Designing an antibody against the DjlA N-terminal domain

This site poses a problem of mixed chemistry. Its helices display oily side chains among acidic ones, and its loops are largely polar. Histidines, which can both stack and hydrogen-bond, occur in each. A binder has to cover the oily parts without burying a polar group that lacks a partner.

The target is a bacterial co-chaperone DjlA N-terminal domain-containing protein, with this sequence: MAFKLTLEEALKEALQDDHKVSKYEAKVIRELIMADGKVSEQEKAFLEKALHSNHFDDEAFELLSGVLLRSHLKD

The starting binder is an antibody Fv: VH: EVQLVQSGAEVKKPGASVKVSCKASGYNITYSNLYWVRQAPGQGLEWIGEILTVLSKTNFNEKFKSRATLTVDTSTSTAYLELSSLRSEDTAVYYCARSHGLSYWGQGTLVTVSS VL: DIQMTQSPSSLSASVGDRVTITCKASQNIDNYLAWFQQKPGKAPKGLIYSASNLESGVPSRFSGSGSGTDFTLTISSLQPEDFATYYCQQSGSGSWTFGQGTKVEIK

The two are predicted to dock like this:
Amino acid sequence: MAFKLTLEEALKEALQDDHKVSKYEAKVIRELIMADGKVSEQEKAFLEKALHSNHFDDEAFELLSGVLLRSHLKD
Amino acid sequence: EVQLVQSGAEVKKPGASVKVSCKASGYNITYSNLYWVRQAPGQGLEWIGEILTVLSKTNFNEKFKSRATLTVDTSTSTAYLELSSLRSEDTAVYYCARSHGLSYWGQGTLVTVSS
Amino acid sequence: DIQMTQSPSSLSASVGDRVTITCKASQNIDNYLAWFQQKPGKAPKGLIYSASNLESGVPSRFSGSGSGTDFTLTISSLQPEDFATYYCQQSGSGSWTFGQGTKVEIK
């Protein structure tokens, strides 16, 4: 994946303006995670930490925690 | 509008357990990072622990880990804190709060532990 | 655990004064710091998240600054309704901690 932002860099950019992840930025982060249709254990751990420590629009939080919920149910 | 409404005050004897409820409205509790805080009379705020509802994943202040249980019942939109083996120093107001966006707090639940 | 130390423990000030409260973390927490206001008999209310961002509906006289270990809450012109206890709280590690609180009394 050439020139792909790391998840950490994408989160940092999403937090630049008002330190809060918008629904649009959450969609970008989801796209990076789900590029191959699967969520790795590293990506699950990243999402858990991100959801724990950062601020989100309600829709952004729902969108990203939904990624975890779906991956958990598959396991 | 998001609201967190807690159960009423409780009076308990040492050694008993208490279960405090926190009912969420105005959003889907499934998508919550909820935490619990207590405040003894005249004291500061003390973090008890948190639950990420989608995974039922908990994280506790080590002080409470052996005695505290956090759960969420998504069908009733209600979070619970259960604290066992109560002692007089557990007398406090107990709050639930949502942490991931705007800060919303329950109104608090006074738990009094006395012999 | 990360310890949070607030200064001062209490203060008295007049309406219109500039009030500054500091919070020091025992280790680097980047900008993972929040400020809360609590009035007697009430639940805490969020003021500042991520060290410097005002929560919605919070008056602009409140501001936060700092990163790493040293943080400041400032009230630029104290109002009568600002009588309260203020707490900082870190979320930079798995176990969250609060400062011990700063009681602000209006003269």
């Amino acid at each position: 994946m050439a020139f792909k932002l790391t998840l950490e860099e994408a989160l940092k950019e999403a937090l630049q303006d008002d330190h809060k992840v918008s629904k649009y930025e959450a969609k970008v982060i989801r796209e990076l995670i789900m590029a191959d249709g699967k969520v790795s254990e590293q990506e699950k751990a990243f999402l858990e930490k991100a959801l724990h420590s950062n601020h989100f629009d309600d829709e952004a939080f729902e969108l990203l925690s939904g990624v975890l919920l779906r991956s958990h149910l598959k396991d | 509008e998001v609201q967190l409404v807690q159960s009423g005050a409780e009076v308990k004897k040492p050694g008993a357990s208490v279960k405090v409820s926190c009912k969420a409205s105005g959003y889907n509790i499934t998508y919550s990072n909820l935490y619990w805080v207590r405040q003894a009379p005249g004291q500061g705020l003390e973090w008890i622990g948190e639950i990420l509802t989608v995974l039922s994943k908990t994280n506790f202040n080590e002080k409470f880990k052996s005695r505290a249980t956090l759960t969420v019942d998504t069908s009733t939109s209600t979070a619970y804190l259960e604290l066992s083996s109560l002692r007089s120093e557990d007398t406090a107001v107990y709050y639930c709060a949502r942490s991931h966006g705007l800060s919303y707090w329950g109104q608090g639940t006074l738990v009094t532990v006395s012999s | 655990d990360i310890q949070m130390t607030q200064s001062p423990s209490s203060l008295s000030a007049s309406v219109g004064d500039r009030v500054t409260i500091t919070c020091k973390a025992s280790q680097n927490i980047d900008n993972y710091l929040a400020w809360f206001q609590q009035k007697p008999g009430k639940a805490p209310k969020g003021l500042i998240y991520s060290a410097s961002n005002l929560e919605s509906g919070v008056p602009s006289r409140f501001s936060g600054s700092g990163s790493g270990t040293d943080f400041t809450l400032t009230i630029s012109s104290l109002q009568p309704e600002d009588f309260a206890t203020y707490y900082c709280q870190q979320s930079g590690s798995g176990s969250w901690t609060f400062g011990q609180g700063t009681k602000v009394e209006i003269k």

All structures and binding changes here are computed, and none has been checked by experiment. Antibody residues are marked HC (heavy chain) or LC (light chain), and unmarked residues belong to the target. Numbering runs sequentially along each chain rather than by an antibody scheme. Each trial modifies the baseline, the best design so far, and is compared with it. Only improvements are carried forward.

Is HC V54→G with HC K57→N a gain, a loss or neutral for binding?

Result: A large predicted loss. HC V54 rests against target S65 and L69 in the baseline, and HC K57 forms a salt bridge with E48. The variant has no reliable pose, but losing both a nonpolar side chain and a charge pair plausibly undermines the CDR-H2 loop's hold.

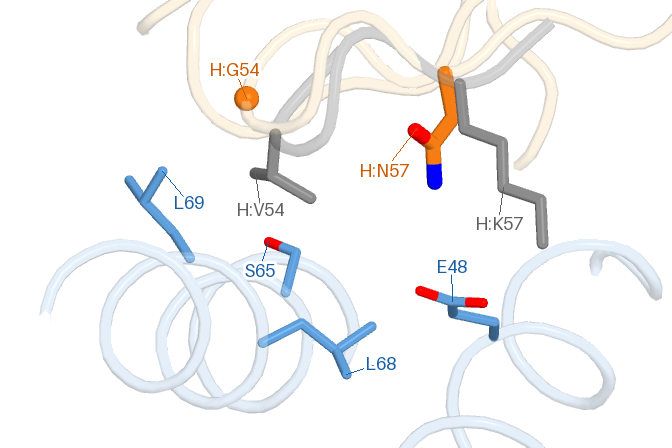
HC V54→G and HC K57→N near target E48, S65 and L69, with old side chains gray, new ones orange and target residues blue. Each close-up shows one of several predicted models, with close polar atoms joined by dashes; a bond that most other predictions lack is treated as absent in the text.

Does HC K57→D with LC Y49→E improve binding?

Result: No, predicted binding is much worse. The baseline's framework residue LC Y49 hydrogen-bonds to the D18 backbone and lies against H19, K20 and H55. The variant's placement is uncertain, but it likely gives up that aromatic cover while setting an acid opposite acidic E48.

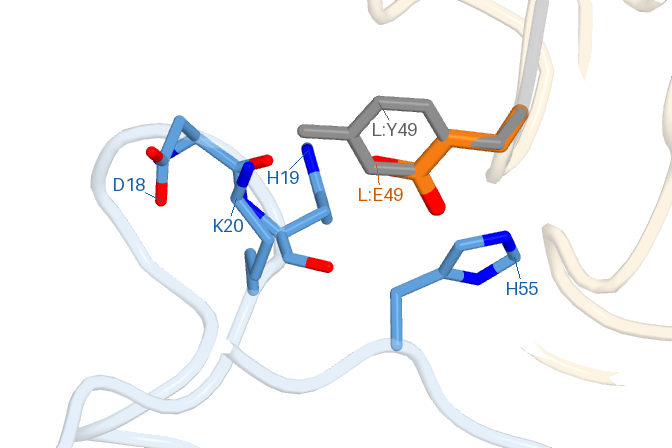
LC Y49→E, laid onto the baseline pose, with target D18, H19, K20 and H55.

With HC Y31→P and HC K57→R, does the binder become less sticky?

Result: No, it is modelled as about equally sticky. HC Y31 touches E62, while proline reaches F61 and S65 as well. Arginine preserves the E48 salt bridge, suggesting that either positive side chain can serve.

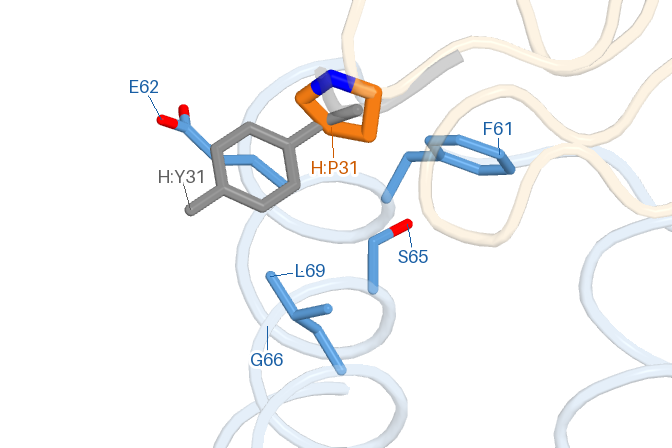
HC Y31→P with target F61, E62 and S65.

Does binding drop with HC E50→K and LC Y49→K?

Result: Yes, it is predicted to drop, and no dependable pose emerges. Lysine cannot accept a hydrogen bond from H52 as HC E50 can, and in place of LC Y49 it would bring positive charge near K20. Either could contribute.

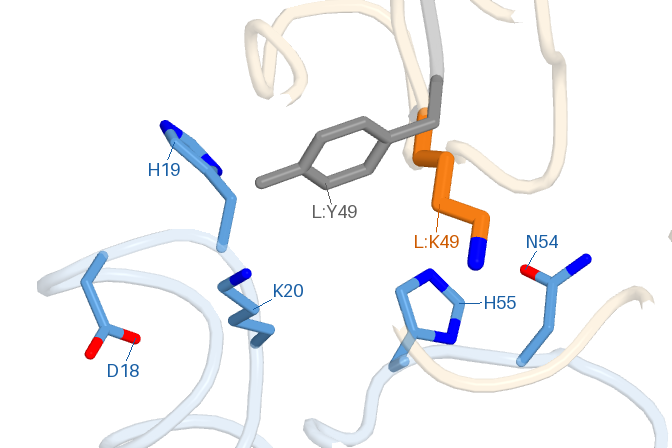
LC Y49→K with target H19, K20 and H55.

Does HC Y31→V with HC L52→I damage binding?

Result: It does; computed binding suffers. The original residues touch E62 and F61, respectively. Both replacements branch close to the backbone and may fit poorly, though the model is too uncertain to show why.

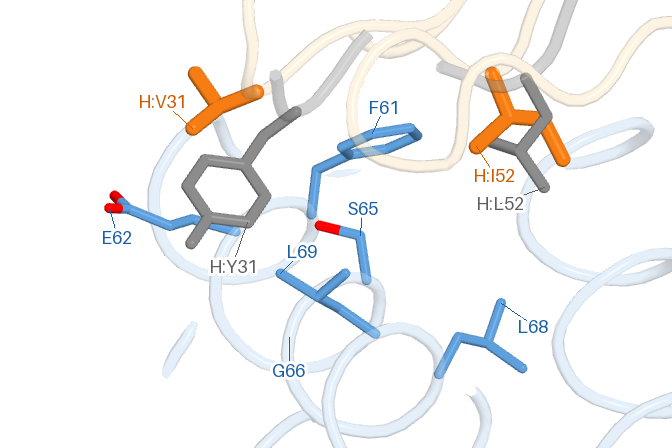
HC Y31→V and HC L52→I with target F61, E62 and S65.

Could HC L55→I with LC G94→L weaken the interaction?

Result: Unlikely; the prediction is a stronger one. Isoleucine keeps leucine's contacts with E48, L68 and H72. LC L94 settles against H52, which glycine only grazes, and the LC S93 backbone gains a hydrogen bond to it. Enclosing this histidine more fully may be what helps. Both substitutions enter the baseline.

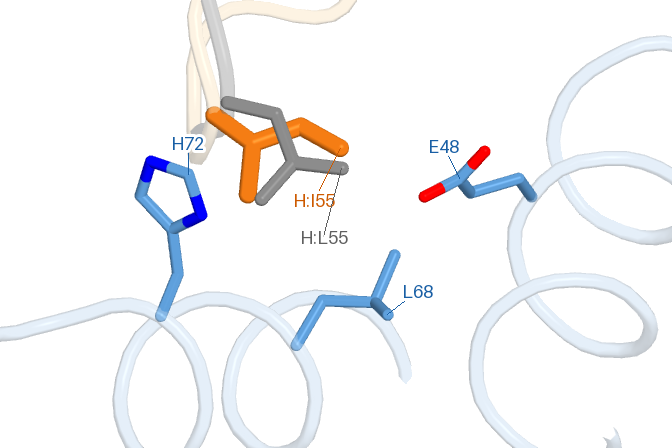
HC L55→I with target E48, L68 and H72.

Is HC S32→T with LC W96→L a gain, a loss or neutral?

Result: Neutral, by prediction. Threonine only brushes F61, as serine does. Leucine keeps tryptophan's contact with H52 but not its hydrogen bond. A new bond from the LC G92 backbone to K49 may compensate.

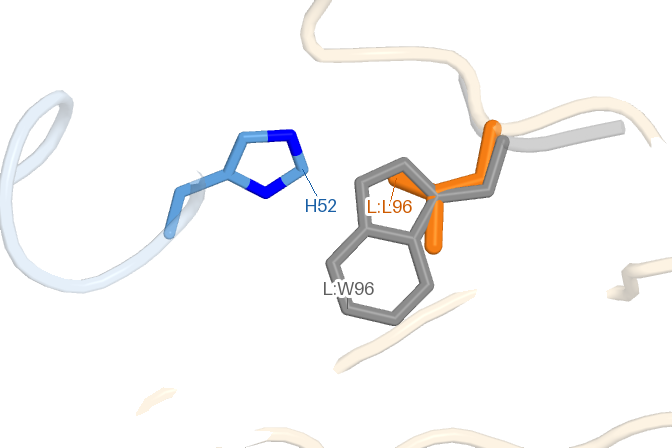
LC W96→L with target H52.

Does HC Y31→S with LC Y32→T improve binding?

Result: No, modelled binding worsens. Serine adds a hydrogen bond to E62 and contact with D58, but threonine loses the tyrosine's bond to N54 and scarcely reaches S53. HC I55 also leaves E48 and L68. The new bonding apparently cannot offset these losses.

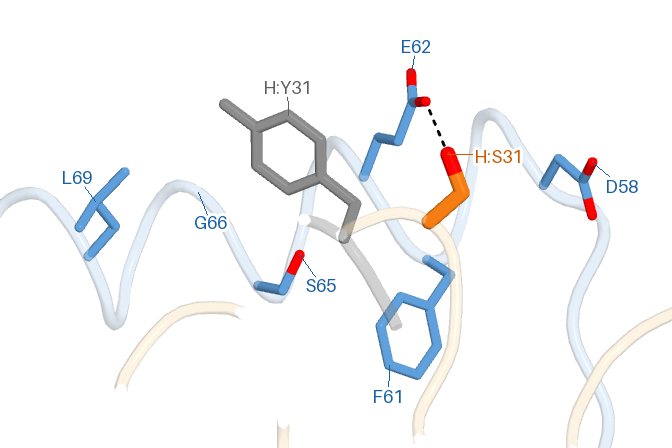
HC Y31→S with target D58, F61 and E62.

With LC Y49→F and LC L94→F, does the binder become less sticky?

Result: No, it should be about equally sticky. LC F49 loses the D18 hydrogen bond and the K20 contact but still covers H19 and H55. LC F94 touches K49 in addition to H52. The ring of LC Y49 may matter more than its hydroxyl.

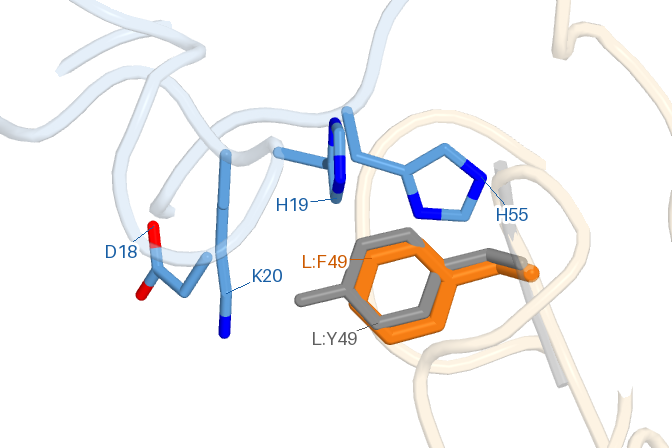
LC Y49→F with target D18, H19, K20 and H55.

Does binding drop with HC S99→L and LC N53→S?

Result: No, predicted binding climbs. HC S99 only skims H55, whereas HC L99 hydrogen-bonds to it through the backbone. LC S53 keeps asparagine's bonds to H19 and the D18 backbone with less bulk, and HC Y35 gains a bond to the H52 backbone. Better seating against the target loops is a possible explanation. Both substitutions are kept.

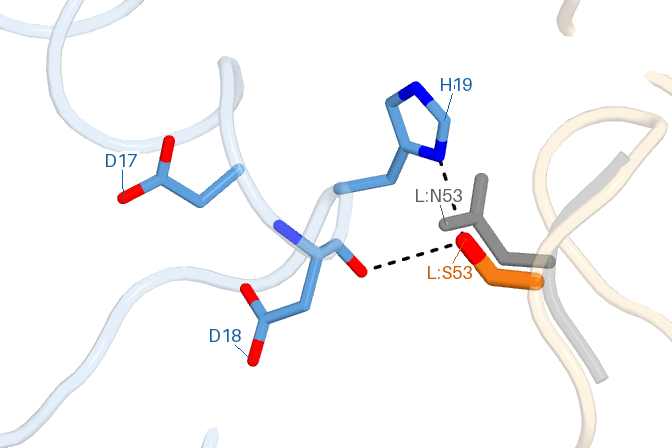
LC N53→S with target D18 and H19.

Does HC Y31→H with HC H100→F damage binding?

Result: It does, severely, in the prediction. HC H31 still touches E62. HC F100 lies against F56 and F61 but loses histidine's backbone-to-backbone bond with F56, and the bonds from HC L99 to H55 and LC S53 to D18 also go. Backbone pairing may be worth more here than added aromatic contact.

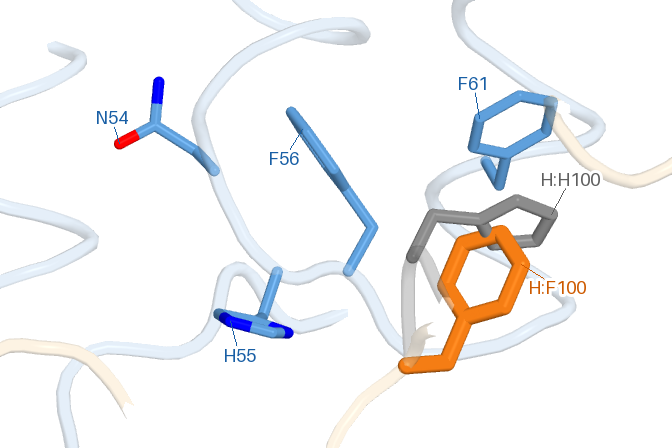
HC H100→F with target H55, F56 and F61.

Could HC N33→S with LC Y32→G weaken the interaction?

Result: Yes, it is expected to. HC N33 bonds to the L51 backbone and touches F61, but serine merely grazes F61. Glycine gives up the tyrosine's hold on S53 and N54. Both replacements seem too short.

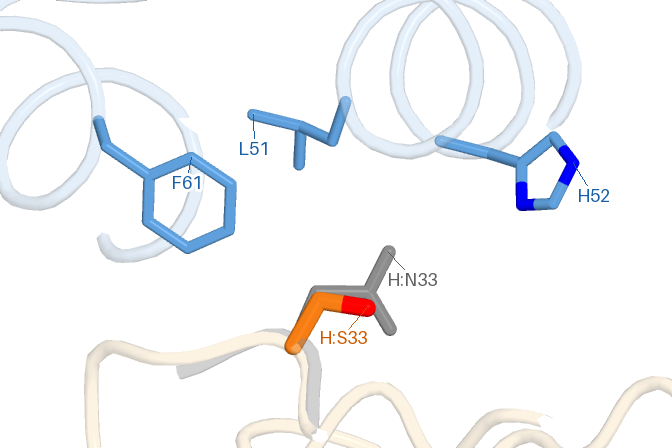
HC N33→S with target L51, H52 and F61.

Is HC L52→V with HC G101→R a gain, a loss or neutral?

Result: A large computed loss, with no trustworthy pose. HC L52 touches L51 in the baseline, and valine may fall short of it. HC G101 sits at the edge of H55 and F56, where arginine may find no room.

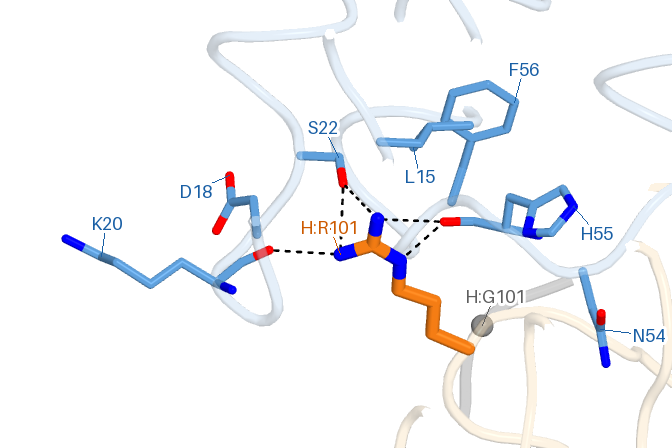
HC G101→R with target K20, H55 and F56.

Does HC E50→R with LC S50→A improve binding?

Result: No, predicted binding declines. Arginine still touches and hydrogen-bonds to H52, and alanine still meets H19. However, LC S93 loses its H52 bond and HC K57 fits less closely against E48. As with lysine earlier, a positive charge replacing HC E50 may unsettle its neighbors.

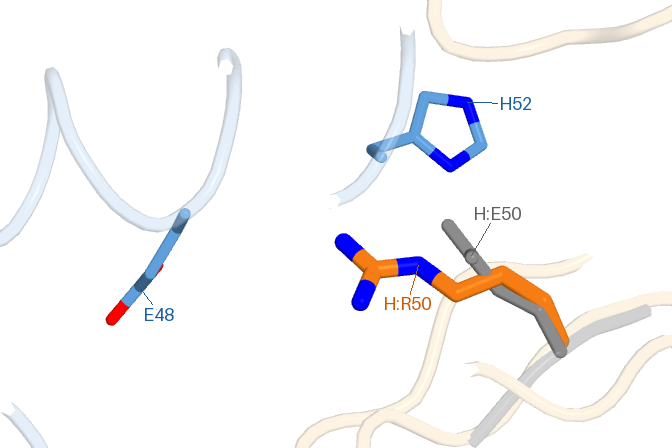
HC E50→R with target E48 and H52.

With HC H100→R and LC S52→F, does the binder become less sticky?

Result: Yes, far less sticky in the model. Arginine keeps the F61 contact and gains a salt bridge to D58, and phenylalanine meets H19 more fully than serine does. Yet the CDR-H3 backbone bonds to H55 and F56 vanish, again suggesting that they matter.

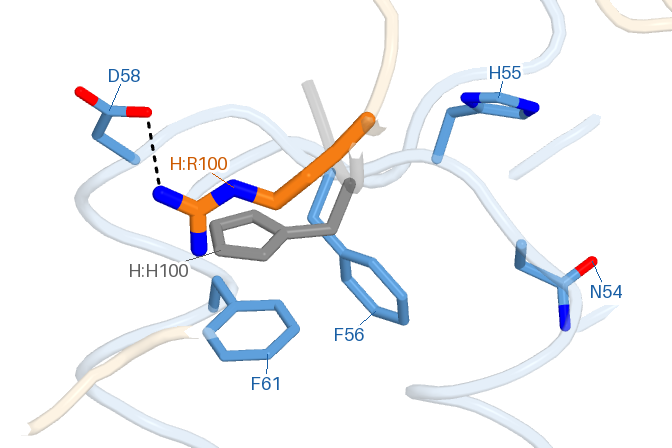
HC H100→R with target F56, D58 and F61.

Does binding drop with HC N59→D and LC S93→L?

Result: Yes, the prediction is a drop. Neither HC N59 nor its replacement holds the target, and leucine keeps serine's backbone bond to H52. Elsewhere, HC N33 leaves F61 and the HC K57 salt bridge breaks, perhaps because the new aspartate competes with E48 for the lysine.

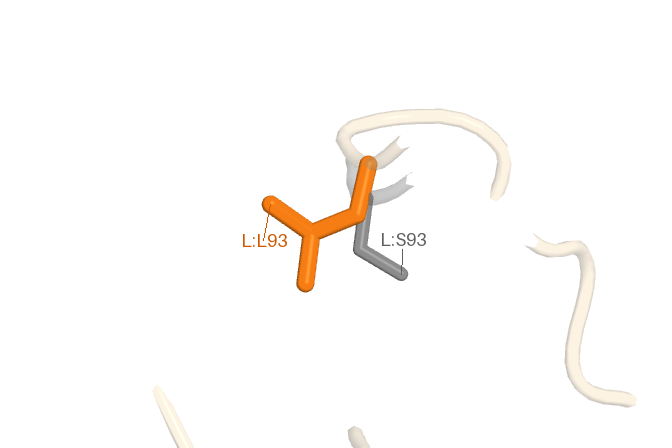
LC S93→L, with no target residue close enough to draw.

Does HC Y35→H with LC S91→R damage binding?

Result: It doesn't; predicted binding improves. Histidine loses tyrosine's bond to the H52 backbone, and arginine simply retains serine's backbone bond to S53. Hydrogen bonds appear from LC S50 to the H19 backbone and from the LC L94 backbone to H52, while HC L99 loses its bond to H55. The substituted residues' own contacts do not explain the gain. Both join the baseline.

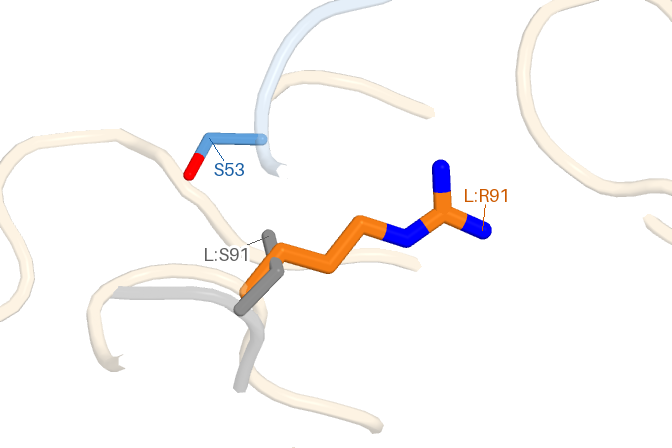
LC S91→R with target S53.

Could HC G101→P with LC Y49→F weaken the interaction?

Result: Yes, it is predicted to weaken greatly. Proline touches F56 and gains a backbone bond to H55, but the HC H100 bond to F56 disappears, as do the recently gained bonds to H19 and H52. Phenylalanine again keeps H19 and H55 while losing D18. Since it was tolerated in an earlier pairing, rigid proline is the likelier cause.

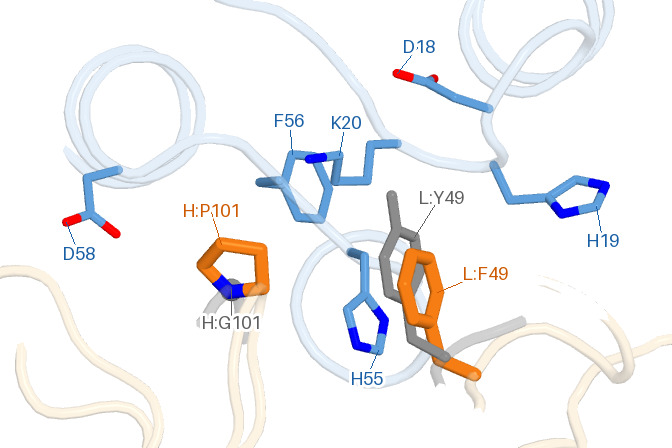
LC Y49→F and HC G101→P with target D18, H19, H55 and F56.

The best design carries HC Y35→H, HC L55→I, HC S99→L, LC N53→S, LC S91→R and LC G94→L. Its modelled interface is confident, and it is predicted to bind far better than the start.

Its sequence is: VH: EVQLVQSGAEVKKPGASVKVSCKASGYNITYSNLHWVRQAPGQGLEWIGEILTVISKTNFNEKFKSRATLTVDTSTSTAYLELSSLRSEDTAVYYCARLHGLSYWGQGTLVTVSS VL: DIQMTQSPSSLSASVGDRVTITCKASQNIDNYLAWFQQKPGKAPKGLIYSASSLESGVPSRFSGSGSGTDFTLTISSLQPEDFATYYCQQRGSLSWTFGQGTKVEIK

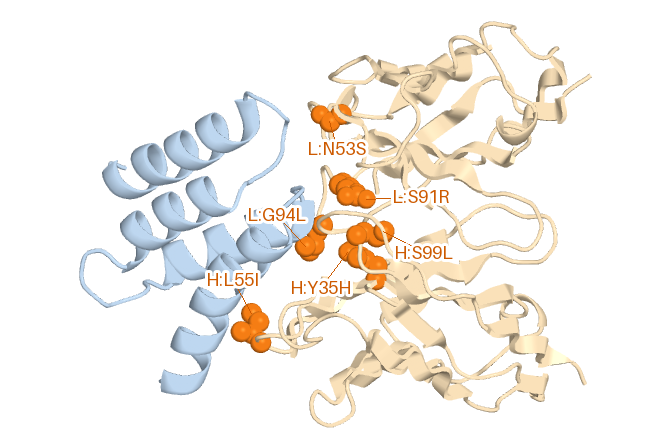
The final complex, with the target pale blue, the binder pale orange and side chains that differ from the start as orange spheres.

What does this target want? Substitutions came in pairs, so lessons about single positions are inferences. Along the helices, the predictions favor nonpolar side chains at HC V54 and HC I55 facing L68 and L69, leucine at HC L52, and positive charges at HC K57 and HC R98 opposite E48 and D58. They favor surrounding H52 with acidic HC E50, a bulky nonpolar residue such as LC W96, and the CDR-L3 backbone.

At the loops, they favor an aromatic ring at LC Y49 over H19 and H55, small polar LC S53 beside D18, and LC Y32 reaching N54. HC H100 and flexible HC G101 appear to preserve the backbone pairing with F56. The predictions argue against disturbing that pairing, reversing interface charges, placing a charge at LC Y49, or shortening LC Y32 and HC N33, even when the variant gains a contact elsewhere.